# Editing a minibinder against Ap4A hydrolase

The target is diadenosine tetraphosphate (Ap4A) hydrolase from Betaproteobacteria.

Target sequence: MNIRVCPLCEADGGLLVFRNEELRIIQASEAGFPAFYRVVWNRHVAEFSELSPAEREVCMNAVVVVEQVLHAELQPTKINLAALGNMVAHLHWHVIARFDWDSHFPAPVWAAPQRPAEADRLAALAARCLQVNRRIAQTMAL

Starting binder: SEEDVRQLKQMLREFIKILEALIKEVKAQGNDEDIRKLVEKGEKLLAEIKDMLAKGETDVAKLLRALANISDVIQEAIAIKNR

The two are predicted to dock like this:
Amino acid sequence: MNIRVCPLCEADGGLLVFRNEELRIIQASEAGFPAFYRVVWNRHVAEFSELSPAEREVCMNAVVVVEQVLHAELQPTKINLAALGNMVAHLHWHVIARFDWDSHFPAPVWAAPQRPAEADRLAALAARCLQVNRRIAQTMAL
Amino acid sequence: SEEDVRQLKQMLREFIKILEALIKEVKAQGNDEDIRKLVEKGEKLLAEIKDMLAKGETDVAKLLRALANISDVIQEAIAIKNR
């Protein structure tokens, strides 16, 4: 098994939505899932328990902000939260808006697709994500 | 807005890289009809999007449609890669 250079130490990891001294929020380039976000801890740690209690609270507050903005702007069927990390060990939390029409519902986005992508719906969702990004950045800066 | 255009163009540039890599991988698998059709569709779309970006497109609706179109082709390429 090859150990990869850490892409989250070397780069933002996606479209930068917000950054402060402790963490950043990015929008991932995941085809078929415009509303796919990651809260990335800036310092390289592998496991969530390596954060102090105060740091864990900061991290999870950011996750909650992303979730709440996604709910308010997109009205998703469900939000999926996952850390995982088997491919990239650098601590990050996935925050993904799921819709019962998306290509993988109800399976995780990492499973096999169950239906074709809906191009018009994806374009509309991507348009709404522009406002999601602005609102996340505004909320985090308070 | 200007920020919206900037964000969409950044995403399009990333998806271009992804599709270019996928086309290379799919070509390496063979040259059957499914592969030929995907490669033709993908290369045409890449040329169109690169031209759009080179011309300095600022119409958010056109950029969103381009993003949706390349997303669809990327998913098709992934499906062929994993068959």

All structures and binding outcomes here are computed by a model, and none is measured.

## Step 1: Ile78 to Arg

Problem: What does changing Ile78 to Arg, in the binder's third helix, do?

Solution: By the model, the design is far more likely to bind, and it becomes the running best. Ile78 has no lasting target contact, whereas Arg78 forms a salt bridge with target Glu30. Elsewhere, target Ala31 gains contact with binder Phe15 and loses a backbone hydrogen bond to binder Gln75. Beside this acidic loop residue, a side chain bearing a polar group plausibly fits better than pure hydrocarbon.

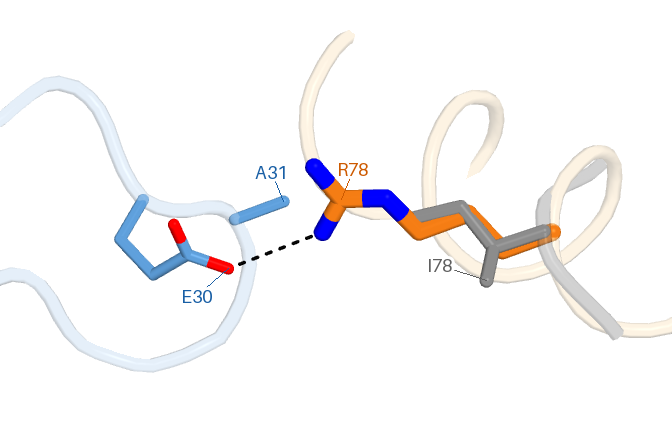
Ile78 to Arg, with the old side chain gray, the new one orange, and target Glu30 and Ala31 blue. The close-ups each come from a single predicted structure, whose polar contacts are dashed; some don't hold up in repeat predictions, and the text doesn't count them.

## Step 2: Met11 to Thr, Phe15 to Tyr

Problem: How do the first-helix edits Met11 to Thr and Phe15 to Tyr fare together?

Solution: The model rates binding less likely, so neither is kept. Met11 lies against target Leu15 and Gln27, but the shorter Thr only grazes Leu15. Tyr15 retains Phe's contacts and adds hydrogen bonds to the backbone of target Glu30 and Ala31, while binder Ser71 and Gln75 lose touch with Ala31. Lost packing may outweigh the new bonds, though neither edit is isolated.

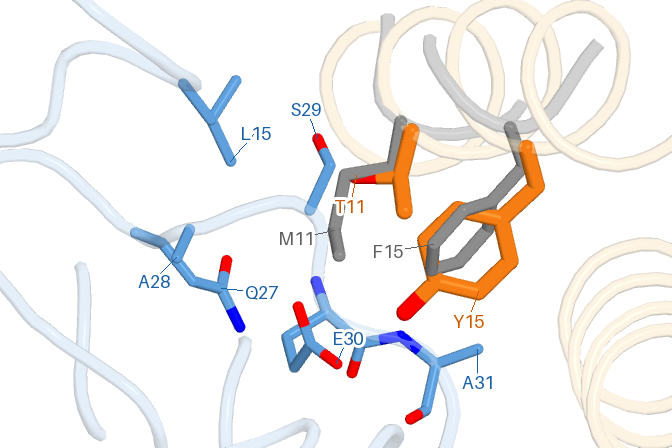
Met11 to Thr and Phe15 to Tyr, with target Leu15 and Gln27 through Ala31.

## Step 3: Ile18 to Gln, Leu64 to Ile

Problem: What follows from Ile18 to Gln in the first helix and Leu64 to Ile in the third?

Solution: Binding is predicted to be more likely, and both edits join the running best. Ile18 hardly meets target Ser29, whereas the Gln amide hydrogen-bonds to its backbone. Ile64 keeps Leu's contact with target Ala127 and trades Ala126 for Ala123. Binder Glu14 also settles against target Ser29. The gain could come from satisfying a loop backbone group, from a better fit between helices, or both.

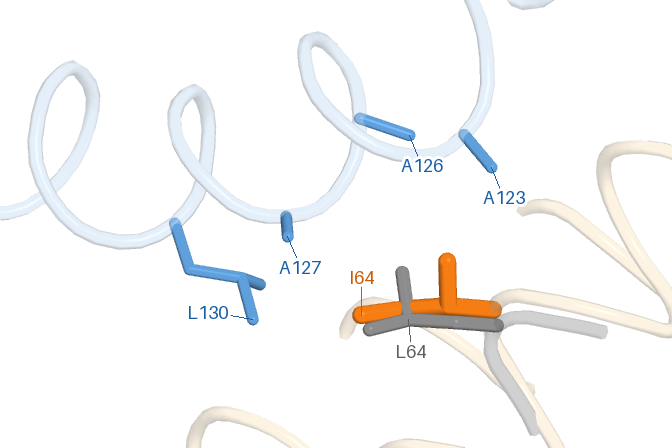
Leu64 to Ile, with target Ala123, Ala126, Ala127 and Leu130.

## Step 4: Ile74 to Val, Gln75 to Ala

Problem: What happens when Ile74 to Val and Gln75 to Ala trim neighboring third-helix side chains?

Solution: The modelled chance of binding is about the same, and the running best stands. Val74 still rests on target Ala31, which Ala75, unlike Gln, scarcely reaches. Binder Glu14 and Ser71 lose their packing against target Ser29 and Ala31, respectively. These small contacts appear dispensable here.

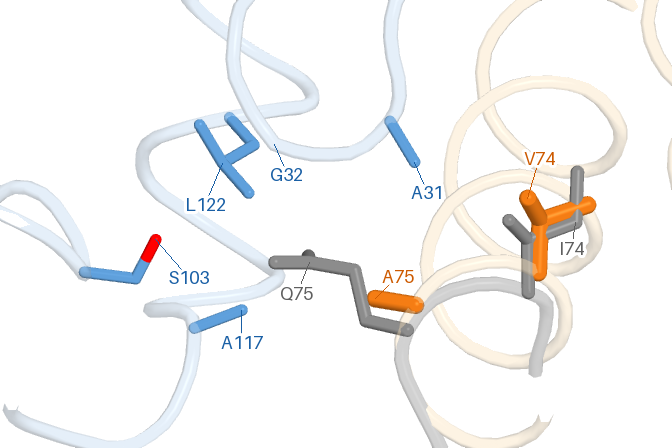
Ile74 to Val and Gln75 to Ala, with target Ala31, Gly32, Ser103, Ala117 and Leu122.

## Step 5: Gln18 to Lys

Problem: What does Gln18 to Lys, a positive charge on the first helix, do?

Solution: The variant is less likely to bind, by the model, so Gln18 stays. Lys preserves the hydrogen bond to the backbone of target Ser29, leans against that residue and adds a salt bridge with target Glu30. Binder Glu14 loses contact with Ser29. The contacts do not readily explain the decline, and an extra salt bridge is no guarantee of improvement.

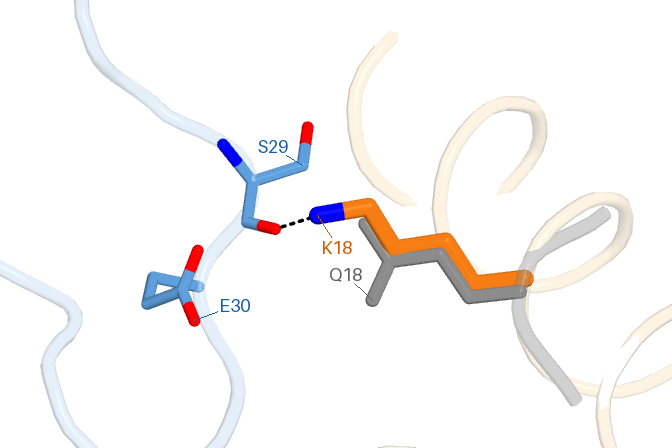
Gln18 to Lys, with target Ser29 and Glu30.

## Step 6: Asp4 to Pro

Problem: How does Asp4 to Pro, early in the first helix, compare?

Solution: The model makes binding far less likely, and the edit is dropped. Pro touches target Leu130 as Asp does, but cannot form Asp's salt bridge with target Arg134. Binder Gln75 regains its hydrogen bond to the backbone of target Ala31. The missing charge pair is a likely cause, and proline, lacking a backbone amide hydrogen, may also disturb the helix.

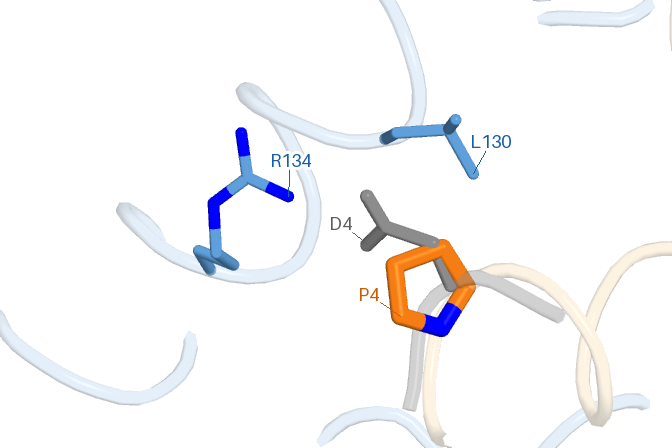
Asp4 to Pro, with target Leu130 and Arg134.

## Step 7: Met11 to Leu

Problem: What is the effect of Met11 to Leu in the first helix?

Solution: Binding is about equally likely in the prediction, and Met11 remains. Leu covers target Leu15 and Gln27 as Met does, and its backbone hydrogen-bonds to target Ser29. Leu seems to have the reach that Thr lacks in step 2.

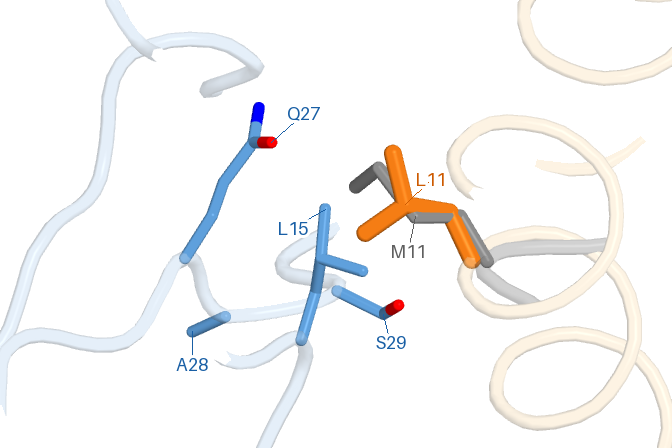
Met11 to Leu, with target Leu15, Gln27, Ala28 and Ser29.

## Step 8: Gln75 to Met

Problem: Where does the third-helix edit Gln75 to Met leave the design?

Solution: It is about as likely to bind, by the model, so the edit is not kept. Gln75 contacts target Ala31, and Met extends this to Gly32 and Ala117. Together with step 4, this suggests that packing at this position matters little.

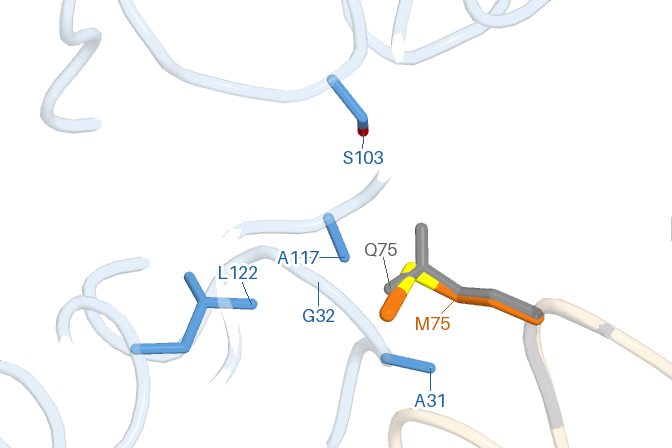
Gln75 to Met, with target Ala31, Gly32, Ser103, Ala117 and Leu122.

## Step 9: Gln7 to Phe, Phe15 to Asn

Problem: What comes of pairing Gln7 to Phe with Phe15 to Asn in the first helix?

Solution: The pair is predicted to be far less likely to bind and is discarded. In the running best, Gln7 touches target Leu15 and hydrogen-bonds to target Asn133, while Phe15 covers target Ser29 through Ala31. The model cannot place the variant reliably, so its contacts are unknown. Phe lacks Gln's amide and Asn lacks Phe's broad ring, so either edit could be responsible.

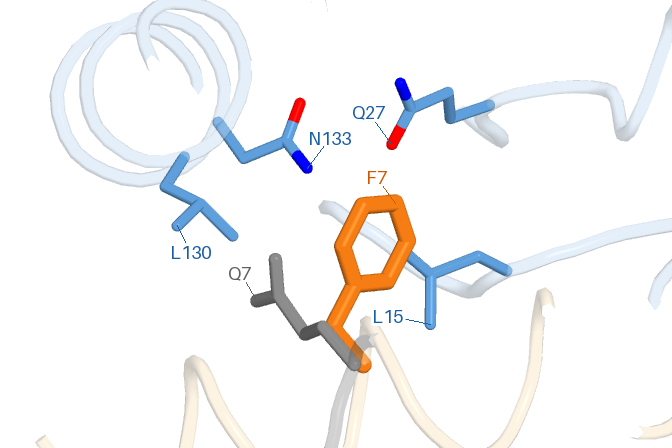
Gln7 to Phe, overlaid on the earlier design's pose, with target Leu15, Gln27, Leu130 and Asn133.

## Step 10: Gln10 to Asn, Ser71 to Thr

Problem: How do Gln10 to Asn in the first helix and Ser71 to Thr in the third perform?

Solution: Binding becomes far less likely, by the model, and neither is retained. The shorter Asn nearly loses Gln's contact with target Leu15. Thr71 still meets target Ala31 but lacks Ser's hydrogen bond to the backbone of target Gly32. Binder Met11 also parts from target Leu15 and Gln27, and binder Ala68 from target Ala123. These chemically modest edits may together shift how both helices sit.

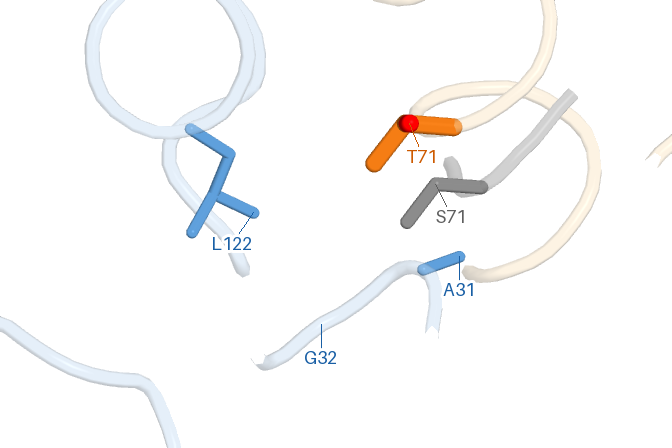
Ser71 to Thr, with target Ala31, Gly32 and Leu122.

## Step 11: Gln10 to Trp, Asp72 to Val

Problem: What results from Gln10 to Trp in the first helix and Asp72 to Val in the third?

Solution: The model finds this design more likely to bind, making it the running best. Trp10 spans target Gly14 as well as Leu15. Asp72 only brushes target Ala117, whereas Val nestles against Ala117 and Ala119. Binder Met11, Gln18 and Ala68 add contacts, though Ser71 loses its hydrogen bond to target Gly32. Both edits bring nonpolar surface to nonpolar patches, so either may contribute.

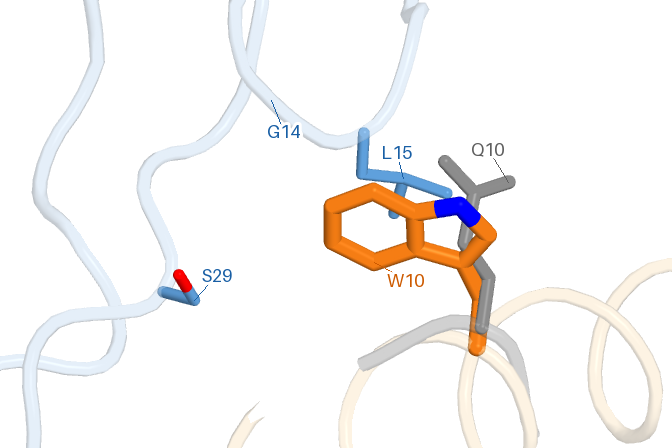
Gln10 to Trp, with target Gly14, Leu15 and Ser29.

## Step 12: Trp10 to Gln, Arg78 to Tyr

Problem: What if Trp10 to Gln in the first helix accompanies Arg78 to Tyr in the third?

Solution: The predicted likelihood of binding holds roughly level, and the running best is unchanged. Gln10 keeps target Leu15 but gives up Gly14. Tyr78 loses the salt bridge with target Glu30 and finds no stable partner. Neither Trp nor that bridge appears essential, which hints, without proof, that Val72 matters in step 11.

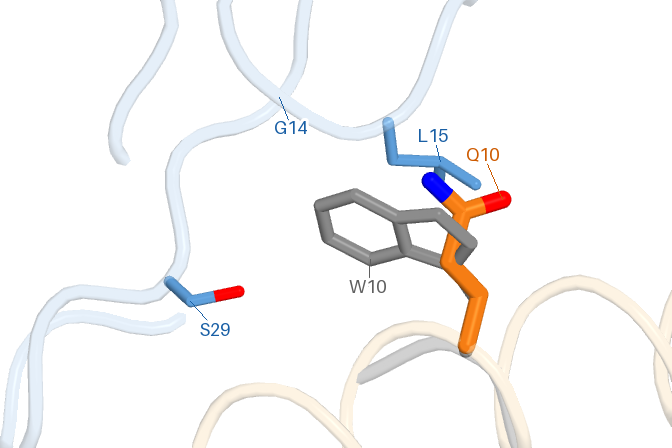
Trp10 to Gln, with target Gly14, Leu15 and Ser29.

## Step 13: Trp10 to Phe, Met11 to His

Problem: How does the design respond to Trp10 to Phe and Met11 to His in the first helix?

Solution: It is about as likely to bind in the model, and neither edit carries forward. Phe covers target Gly14 and Leu15 as Trp does. His11 keeps Met's packing with target Leu15 and Gln27, and replaces that with Ala28 and Ser29 by hydrogen bonds to Gln27 and Ser29. Binder Gln18 loses a hydrogen bond to Ser29. The gains and losses may cancel.

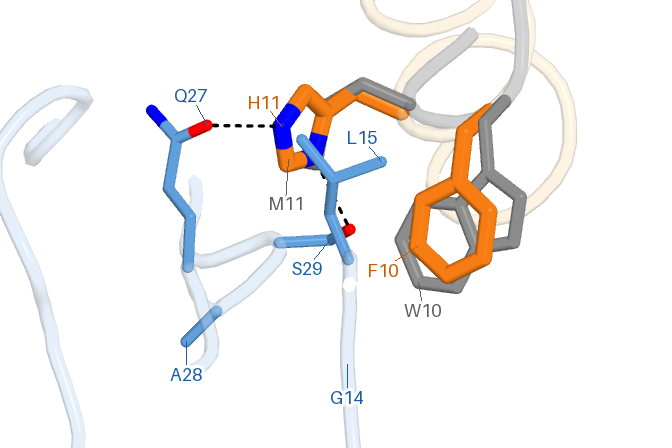
Trp10 to Phe and Met11 to His, with target Gly14, Leu15 and Gln27 through Ser29.

## Step 14: Arg65 to Gln, Ile74 to Val

Problem: What do the third-helix edits Arg65 to Gln and Ile74 to Val do?

Solution: By the model, binding is about as likely as before, so the running best stays. Gln65 gives up Arg's salt bridge with target Asp120 and only skims Ala123. Val74 maintains contact with target Ala31, and binder Ser71 recovers its hydrogen bond to the backbone of target Gly32. The bridge seems either minor or compensated.

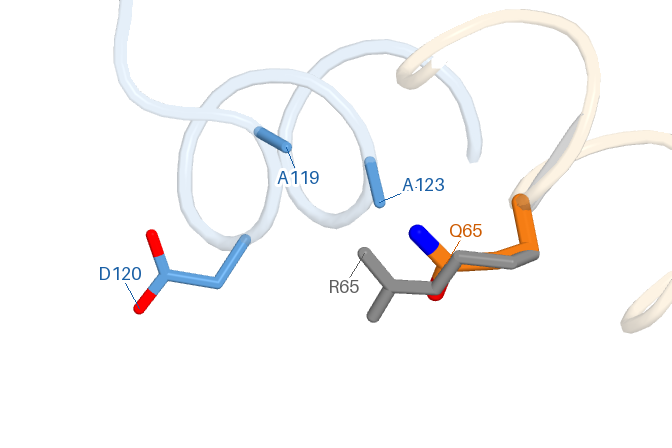
Arg65 to Gln, with target Ala119, Asp120 and Ala123.

## Step 15: Gln7 to Val, Ile64 to Tyr

Problem: How does Gln7 to Val in the first helix combine with Ile64 to Tyr in the third?

Solution: The combination is far less likely to bind, the model predicts, and is set aside. Val7 touches target Leu15 and Leu130 but loses Gln's hydrogen bond to Asn133. Tyr64 keeps target Ala127 and leaves Ala123 for Ala126 and Leu130. Binder Leu8 loses target Leu130, and binder Met11 loses target Leu15 and Ala28. The missing amide, crowding by the ring, or both may be responsible.

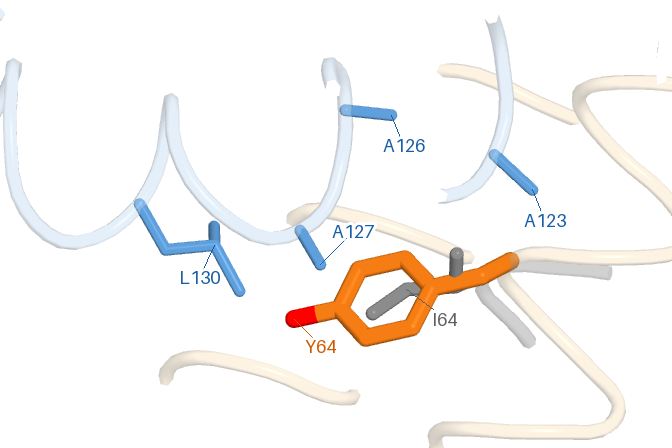
Ile64 to Tyr, with target Ala123, Ala126, Ala127 and Leu130.

## Step 16: Arg78 to His

Problem: What does Arg78 to His, in the third helix, do on its own?

Solution: The computed likelihood of binding is essentially unchanged, and Arg78 stays. His loses the salt bridge with target Glu30 and makes no persistent contact. The large gain in step 1 may therefore owe more to replacing Ile than to the bridge, or later edits may have made the bridge redundant.

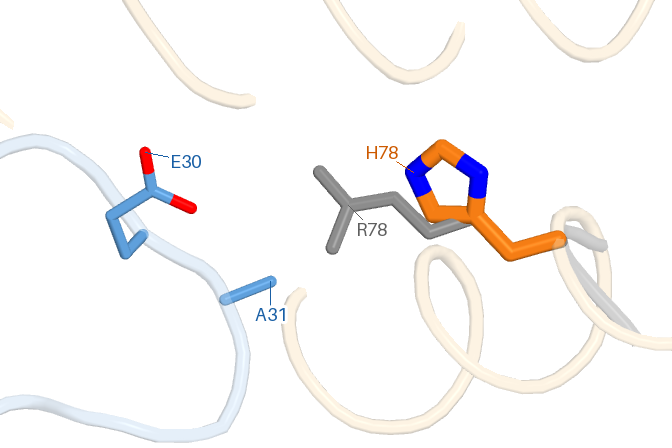
Arg78 to His, with target Glu30 and Ala31.

## The overall best design

The design from step 11 ranks highest and is far more likely to bind than the start, by the model. It carries Gln10 to Trp, Ile18 to Gln, Leu64 to Ile, Asp72 to Val and Ile78 to Arg.

Final sequence: SEEDVRQLKWMLREFIKQLEALIKEVKAQGNDEDIRKLVEKGEKLLAEIKDMLAKGETDVAKLIRALANISVVIQEARAIKNR

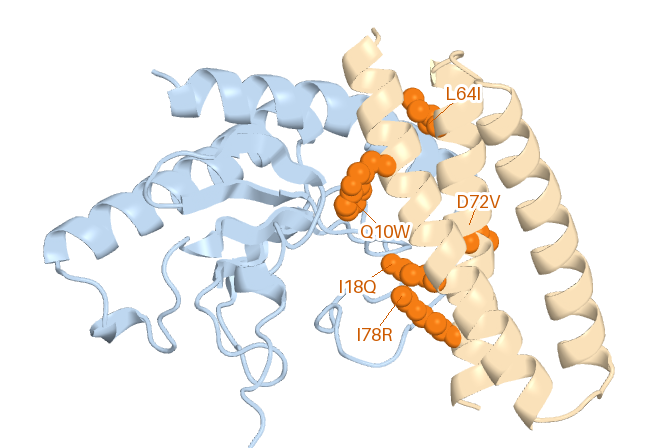
The final complex, with the target pale blue, the binder pale orange and side chains that differ from the start as orange spheres.

## What this target wants from a binder

On the binder's first helix, the predictions favor Asp4 facing target Arg134 and Gln7 facing target Asn133, although Gln7 is only tested in paired edits. Around target Leu15, they accept Gln or an aromatic ring at binder position 10, and the reach of Met, Leu or His at 11. Along the target loop from Ser29 to Ala31, they favor keeping binder Phe15 and using neutral Gln rather than Lys at 18.

On the third helix, the predictions favor compact nonpolar side chains, Ile64, Ala68 and Val72, against the target's alanine-rich surface, with small Ser71 beside target Ala31. Binder position 78 favors Arg over Ile, with His and Tyr tolerated in the final design, while positions 65, 74 and 75 appear permissive.

The predictions argue against Pro4 and Lys18. Less certainly, because the edits come in pairs, they disfavor hydrophobic residues at 7, short side chains at 10 or 11, Asn or Tyr at 15, Tyr64 and Thr71. Preserving the fit of both helices appears to matter more than adding contacts.